Student: How does a binder grip a site where nonpolar side chains lie among charges and exposed backbone groups, which cost energy to bury without a partner? The target is a winged helix-turn-helix domain-containing protein from Campylobacter concisus.

Target sequence: MRKDDEVIYLGKKESQLLEILCKNSPHIVTYDEIDHRLYKNETLSQDRIRSLVREIRAKIPTICLKTVRGTGYKVE

Starting 93-residue minibinder: SNNAAKAAAAGDDDDDEHFRALIGLVKGALDQAKRKSSKKARKFVRSIISVVANNMSDDKMRRFKRMARKAKSMKQLRKVLRKVLKSLRRFVQ

Here is the predicted structure of the unmutated complex.
């Protein structure tokens, strides 16, 4: 009852990651593919991807976004 | 106001990239909505419509959120997704 006053915005990188995950669903998208598509293979730490996923899960709690440890992410 | 329309007309690359990502996201959700009809899938699609609509004018945002809320089937939700997609494409062009 107390959280729906806030307008929740997806950032550009969050929207880009969601696009990739949804279009490739239900297949795994690897860390390297995400780095390539979002950051052109520039010095991406896994921390940036983890932060994007964390924000997406917070903003869209209905999403079935799975971590595939050691490999990447998928939306089921 | 003309700010969003002027940004699109002026070819602001950052806004264009963001709206192109939103278009792609809606197309991905539509593809999923063609293959799934579960309660979980409908909730996800409603969430996508809602968060994407937040990037639109107040009138469109409220209208699309209402449409998503009233839709009872995935077929109806696919119709809402297609309208959202049409609206987003105007924003980029």
């Amino acid at each position: 009852m107390r959280k729906d006053d806030e307008v929740i915005y997806l950032g550009k990188k969050e929207s880009q990651l969601l696009e990739i995950l949804c279009k490739n669903s239900p297949h795994i998208v690897t860390y390297d593919e995400i780095d390539h598509r979002l950051y052109k293979n520039e010095t991406l730490s896994q921390d940036r991807i983890r932060s994007l996923v964390r924000e997406i899960r917070a903003k869209i709690p209905t999403i079935c976004l799975k971590t595939v440890r050691g490999t990447g992410y998928k939306v089921e | 106001s003309n700010n969003a329309a002027k940004a699109a007309a002026a070819g602001d690359d950052d806004d264009d990239e963001h709206f192109r990502a939103l278009i792609g996201l809606v197309k991905g959700a539509l593809d999923q909505a063609k293959r799934k009809s579960s309660k979980k899938a409908r909730k996800f699609v409603r969430s996508i419509i809602s968060v994407v609509a937040n990037n639109m004018s107040d009138d469109k945002m409220r209208r699309f959120k209402r449409m998503a809320r009233k839709a009872k089937s995935m077929k109806q939700l696919r119709k809402v997704l297609r309208k959202v997609l049409k609206s987003l494409r105007r924003f980029v062009q």

Tutor: It must balance packing with polar pairing. All structures and binding outcomes here are computed predictions, not measurements. Each variant is compared with the parent, the best binder so far.

Student: What happens with p.Leu22Tyr in binder helix 1, plus p.Phe44Tyr and p.Asn54Phe in helix 2?

Tutor: Predicted binding is greatly reduced. The binder docks differently: its residue 44 leaves target Cys22, Ile60 and Ile63 for Leu10 and Ser15, while residue 54 abandons the target's Ile8 backbone for Cys22, Ser25 and Val75. Binder position 22 stays peripheral. No single swap can be blamed.

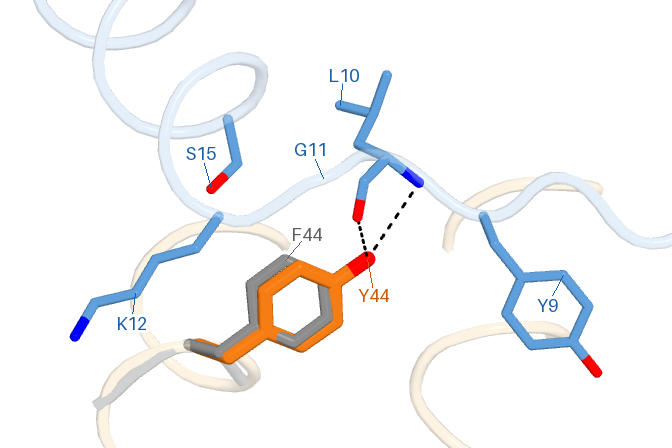
Here p.Phe44Tyr appears with the old binder laid onto the new pose, old side chain gray, new orange, and target Leu10, Ser15 and neighbours blue. The close-ups each come from a single predicted structure, whose polar contacts are dashed; only those that persist from model to model count as bonds in the text.

Student: And p.Leu25Val, in helix 1?

Tutor: It is predicted to be tolerated. Leucine rests against target Leu18, Glu19 and Cys22; the shorter valine trades Cys22 for Ser15, apparently preserving enough nonpolar cover. The parent stays.

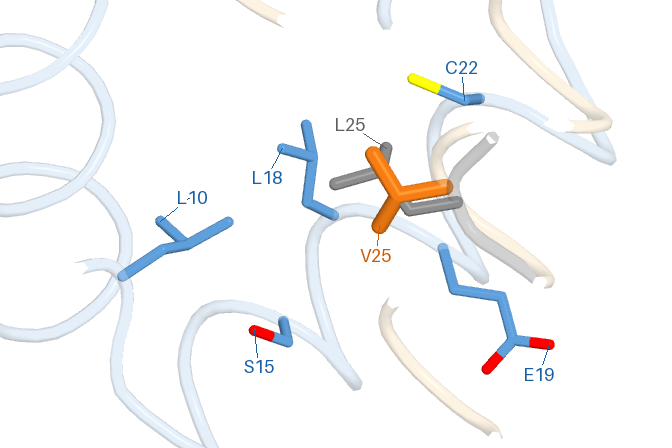
The p.Leu25Val swap beside target Ser15, Leu18, Glu19 and Cys22.

Student: What about p.Gly24Lys and p.Gln32Glu in helix 1, with p.Lys43Val in helix 2?

Tutor: The predicted effect is strongly negative. In the parent, Gly24 grazes target Glu19 and Lys23, Gln32 meets target Ser25, and Lys43 meets target Thr62. The variant has no reliable placement, so blaming the altered charges would be a guess.

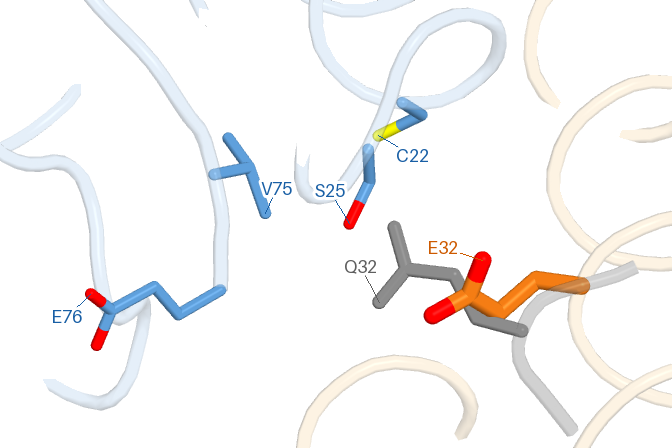
The p.Gln32Glu swap with target Cys22, Ser25, Val75 and Glu76.

Student: How does p.Phe44Tyr fare alone?

Tutor: It is predicted to be very damaging. The binder's phenylalanine sits against target Cys22, Ile60 and Ile63, whereas tyrosine leaves the docking uncertain. Perhaps, in this parent, the added hydroxyl finds no partner on that nonpolar patch.

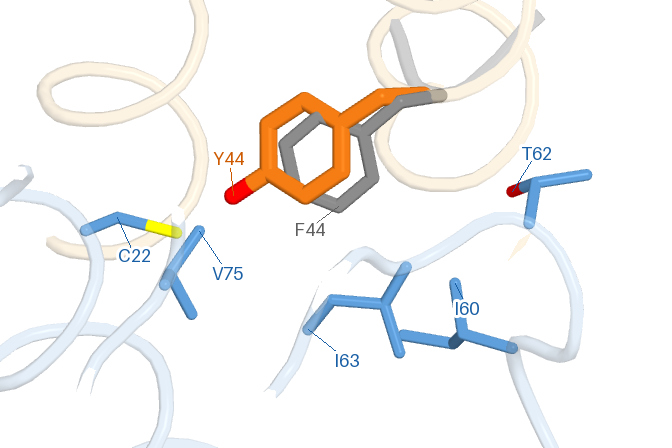
The p.Phe44Tyr variant laid onto the earlier pose, near target Cys22, Ile60 and Ile63.

Student: What does p.Lys27Leu do in helix 1?

Tutor: Predicted binding is sharply reduced. Both side chains only brush target Lys23, so the contacts do not explain the drop.

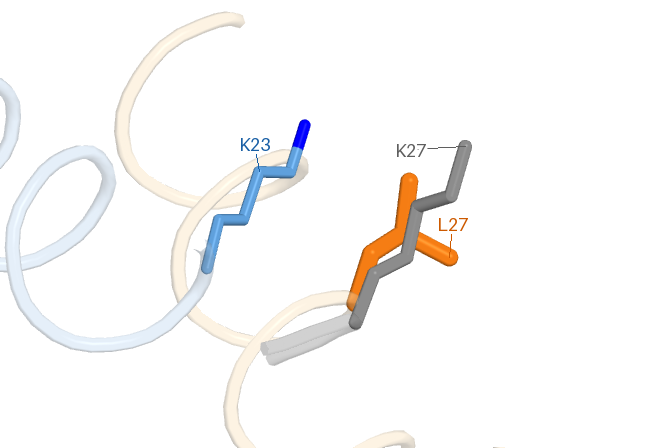
The p.Lys27Leu swap beside target Lys23.

Student: Suppose helix 1 takes p.Glu17Lys, p.Leu22Met and p.Arg35Lys?

Tutor: The predicted effect is large and negative, with no dependable docking. Binder Glu17 forms a salt bridge with target Lys12, which lysine could turn into repulsion. The parent's Leu22 and Arg35 only skim the target, but their swaps may contribute.

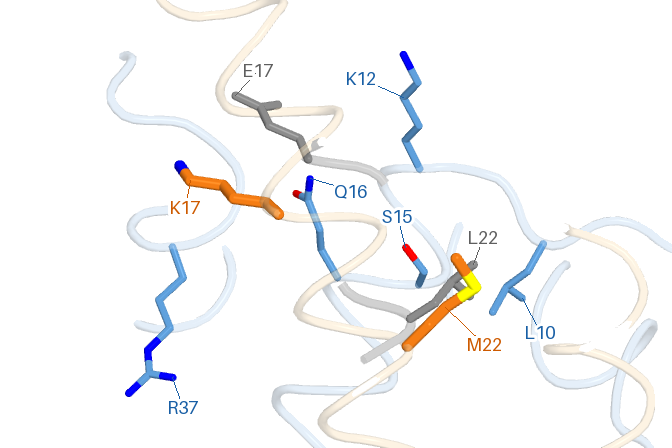
The p.Glu17Lys and p.Leu22Met swaps near target Lys12, Ser15 and Gln16.

Student: And p.Leu22Lys, p.Gln32His and p.Phe44Trp?

Tutor: Predicted binding is essentially unchanged, so the parent stays. Tryptophan keeps an aromatic ring on target Cys22 and Ile63, and binder His32 hydrogen-bonds to the target's Glu76 backbone. Binder Lys22 gains hydrogen bonds to target Leu10 and Ser15 as binder His18 loses them, so gains and losses may cancel.

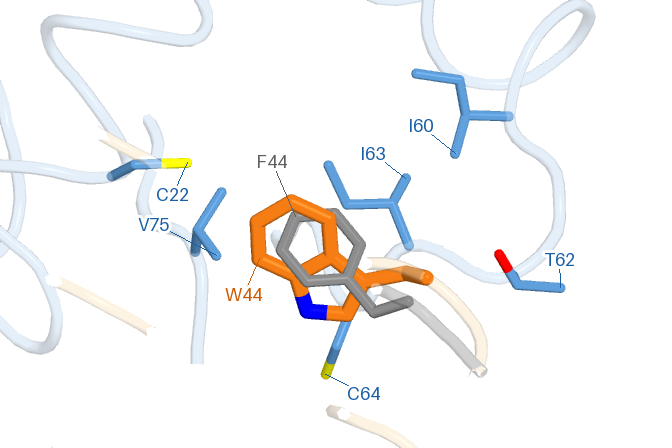
The p.Phe44Trp swap among target Cys22, Thr62 and Ile63.

Student: What of p.Glu17Ser and p.His18Leu in helix 1, with p.Val51Ile in helix 2?

Tutor: Together they are predicted to be highly damaging. The binder shifts: residue 17 leaves target Lys12 for Pro26, residue 18 moves to target Cys22, and residue 51 leaves target Leu10 and Ile60 for Ser15, Leu18 and Glu19. Losing polar anchors may let it slide.

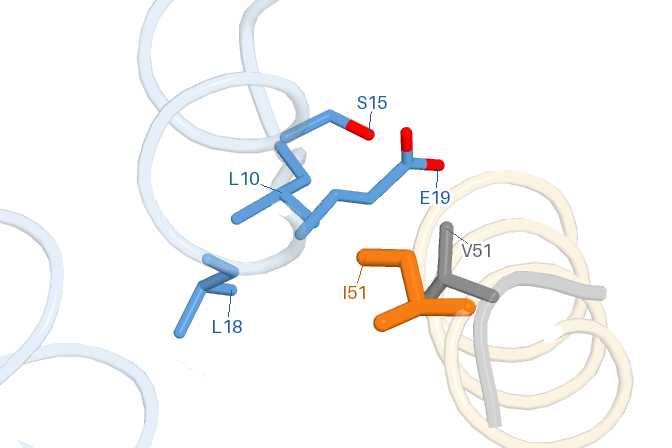
The p.Val51Ile swap, old binder laid onto the new pose, near target Ser15, Leu18 and Glu19.

Student: How about p.Ser47Asn, in helix 2?

Tutor: Predicted binding is reduced. Asparagine keeps serine's hydrogen bond to target Thr62 and adds contact with Ile60, while binder Lys43 loses its hold on that threonine. The larger side chain may fit less comfortably, though the contacts give no clear cause.

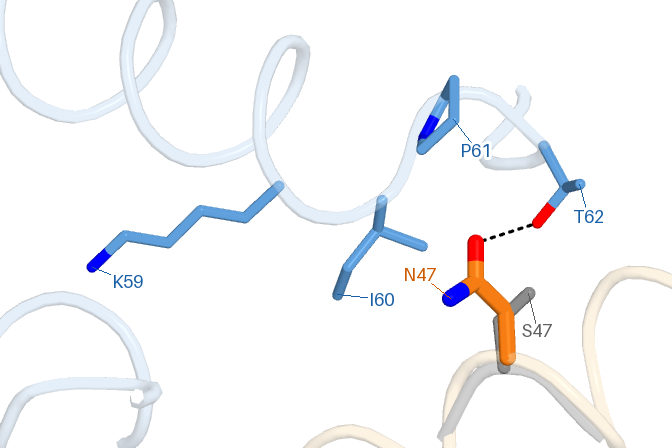
The p.Ser47Asn swap beside target Ile60 and Thr62.

Student: And p.His18Thr?

Tutor: It has a strongly negative predicted effect. Histidine lies against target Gly11 and Lys12, hydrogen-bonding to Ser15 and the Leu10 backbone. Threonine, which yields no convincing complex, is probably too short to span those partners.

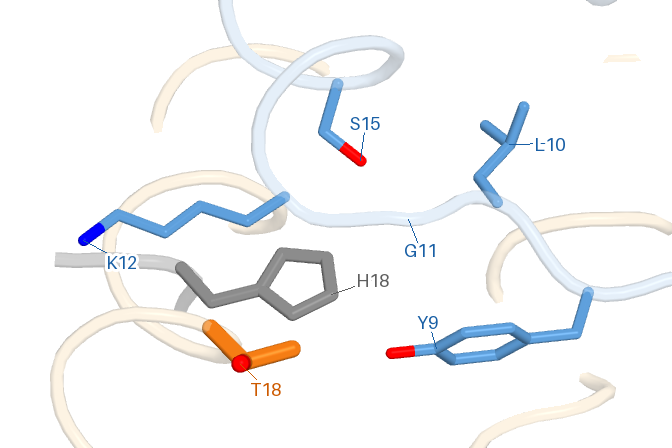
The p.His18Thr swap with target Leu10, Gly11, Lys12 and Ser15.

Student: What follows from p.Ala29Val, in helix 1?

Tutor: Predicted binding is improved, and this variant becomes the parent. Alanine makes no lasting contact, but valine reaches target Cys22, plausibly covering its nonpolar side chain. Binder Gln32 also gains a hydrogen bond to that cysteine's backbone, although binder Phe44 loses touch with the residue.

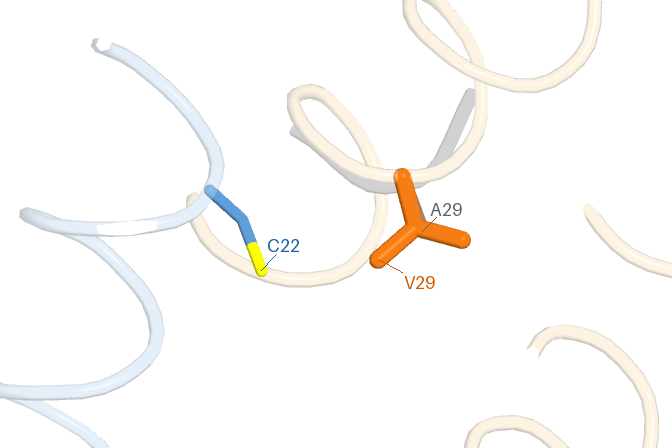
The p.Ala29Val swap beside target Cys22.

Student: What about p.Lys6Gln, p.Glu17Asn and p.Val29His, all in helix 1?

Tutor: The set is predicted to be severely damaging, with no trustworthy placement. Asparagine cannot keep the salt bridge to target Lys12, and histidine may be too bulky or polar beside target Cys22. Binder Lys6 has no steady contact to lose. Their effects cannot be separated.

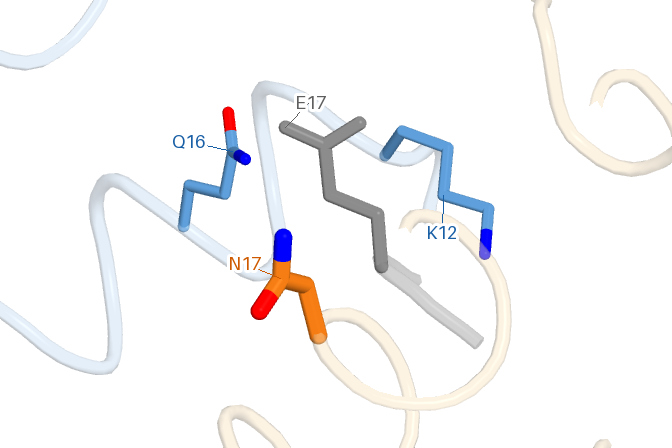
The p.Glu17Asn swap with target Lys12 and Gln16.

Student: And p.Ser50Phe in helix 2, with p.Lys79Arg and p.Arg89Lys in helix 4?

Tutor: The predicted effect is neutral. None of these positions steadily engages the target before or after, which probably explains it. The swaps are not kept.

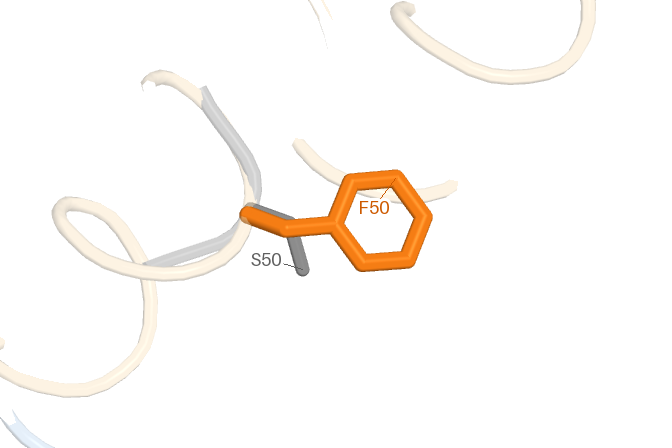
The p.Ser50Phe swap, with no target residue close enough to draw.

Student: How does p.Ala21Leu fare in helix 1?

Tutor: Predicted binding is about unchanged, and alanine stays. It touches target Ser15 and Gln16, whereas leucine touches Lys12 and Gln16. Binder His18 loses its hydrogen bond to target Ser15 while bonds to target Ser25 appear elsewhere, suggesting an even trade.

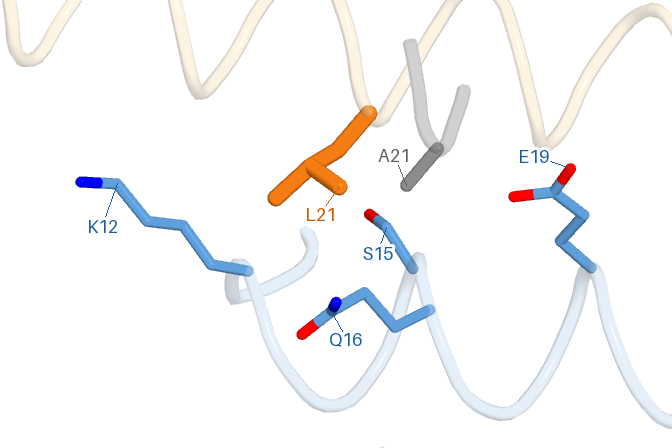
The p.Ala21Leu swap near target Lys12, Ser15 and Gln16.

Student: What happens with p.Gln32Leu, p.Phe44Tyr and, in the loop between their helices, p.Lys36Asn?

Tutor: The predicted effect is positive, and all three join Val29 in the new parent. Leucine lies against target Cys22 and Ser25, and binder Arg35 takes over glutamine's bond to the cysteine backbone. Tyrosine exchanges target Ile60 for Cys64 and Val75, keeps Thr62 and Ile63, and hydrogen-bonds to the Glu76 backbone, which binder residue 36 releases. Binder His18 loses contacts.

Unlike in the earlier variants, tyrosine finds a polar partner while staying on this patch. The neighbouring swaps or Val29 may permit that, but none is isolated as the cause.

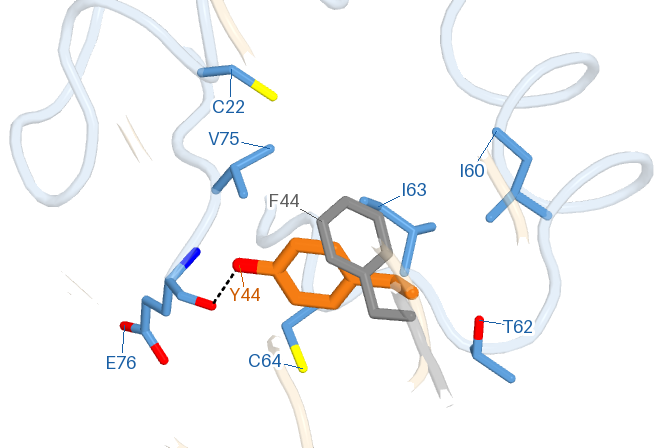
The p.Phe44Tyr swap among target Thr62, Ile63, Cys64, Val75 and Glu76.

Student: And p.Arg35Tyr in helix 1, with p.Tyr44Leu and p.Ile48Arg in helix 2?

Tutor: Predicted binding is heavily reduced, and the docking becomes uncertain. The parent's Arg35 bonds to the backbone of target Cys22, Lys23 and Ser25, a network tyrosine is unlikely to match. Leucine lacks the ring and hydroxyl of binder Tyr44, and arginine puts a charge where binder Ile48 meets target Leu18. Any of these could matter.

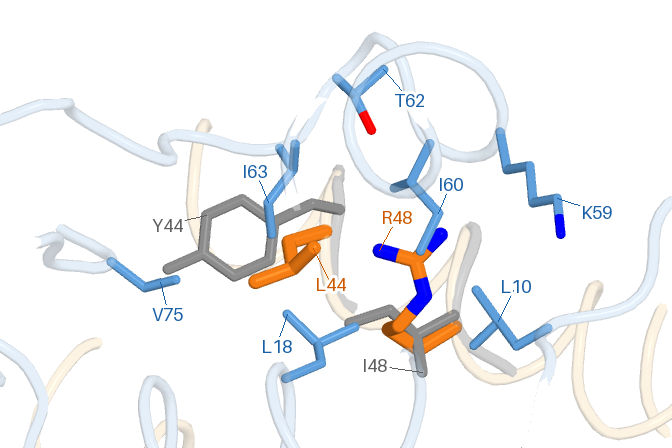
The variant with p.Tyr44Leu and p.Ile48Arg laid onto the earlier pose, near target Leu18, Ile60 and Ile63.

Student: What about p.Leu25Asn, p.Val29Trp and p.Asn36Tyr?

Tutor: These are predicted to be very damaging, leaving no credible bound arrangement. Asparagine makes the contact with target Leu18 polar, and tryptophan may crowd target Cys22, which valine now only grazes. Binder Asn36 merely skims target Glu76, but its swap cannot be excluded.

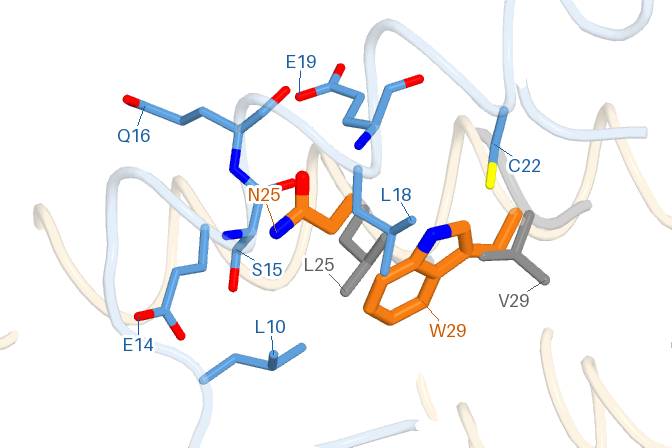
The variant with p.Leu25Asn and p.Val29Trp laid onto the earlier pose, near target Leu18, Glu19 and Cys22.

Student: And p.Asn55Ala, in helix 2?

Tutor: It is predicted to be tolerated, and the parent stays. Alanine gives up most of asparagine's contact with target Tyr9, while binder His18 regains target Lys12 and the Leu10 backbone, possibly compensating.

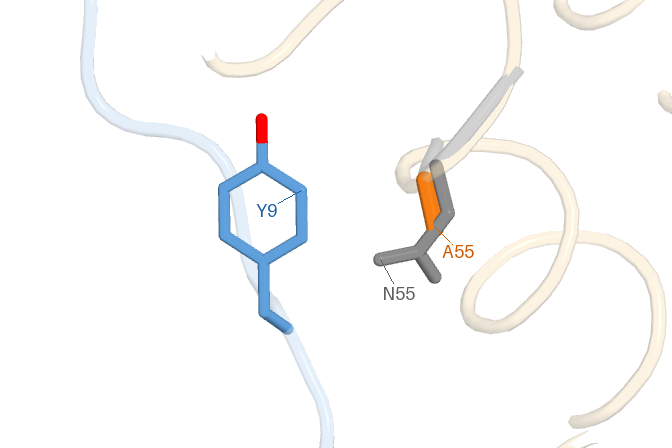
The p.Asn55Ala swap beside target Tyr9.

Student: Which design is best overall?

Tutor: The one carrying p.Ala29Val, p.Gln32Leu, p.Lys36Asn and p.Phe44Tyr. Its predicted binding is greatly improved over the start, and its interface is modelled confidently.

Final sequence: SNNAAKAAAAGDDDDDEHFRALIGLVKGVLDLAKRNSSKKARKYVRSIISVVANNMSDDKMRRFKRMARKAKSMKQLRKVLRKVLKSLRRFVQ

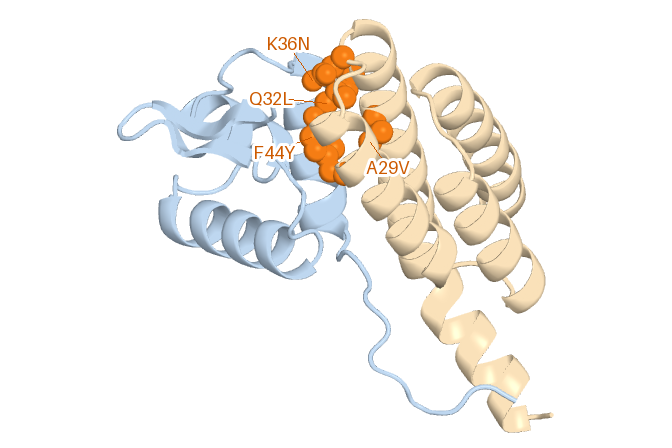
The whole final complex, target pale blue and binder pale orange, with side chains that differ from the start as orange spheres.

Student: So what does this target want from a binder?

Tutor: The predictions favor a nonpolar centre: binder Leu25 and Ile48 on target Leu18, Val51 on target Ile8 through Leu10, and modest hydrophobic side chains at binder positions 29 and 32 near target Cys22. Binder position 44 suits an aromatic ring, with tyrosine favored only in the setting where it reaches the target's Glu76 backbone.

Around that centre they favor polar anchors, pairing binder Glu17 with target Lys12, binder Ser47 with target Thr62, and binder Arg35 and Asn54 with exposed target backbone. They argue against asparagine at binder position 47, leucine at 27 and threonine at 18, at least in the starting design. Less certainly, since the evidence comes from combined swaps, they disfavor removing the negative charge at 17, adding bulk at 29, or putting polar or charged side chains at 25 and 48.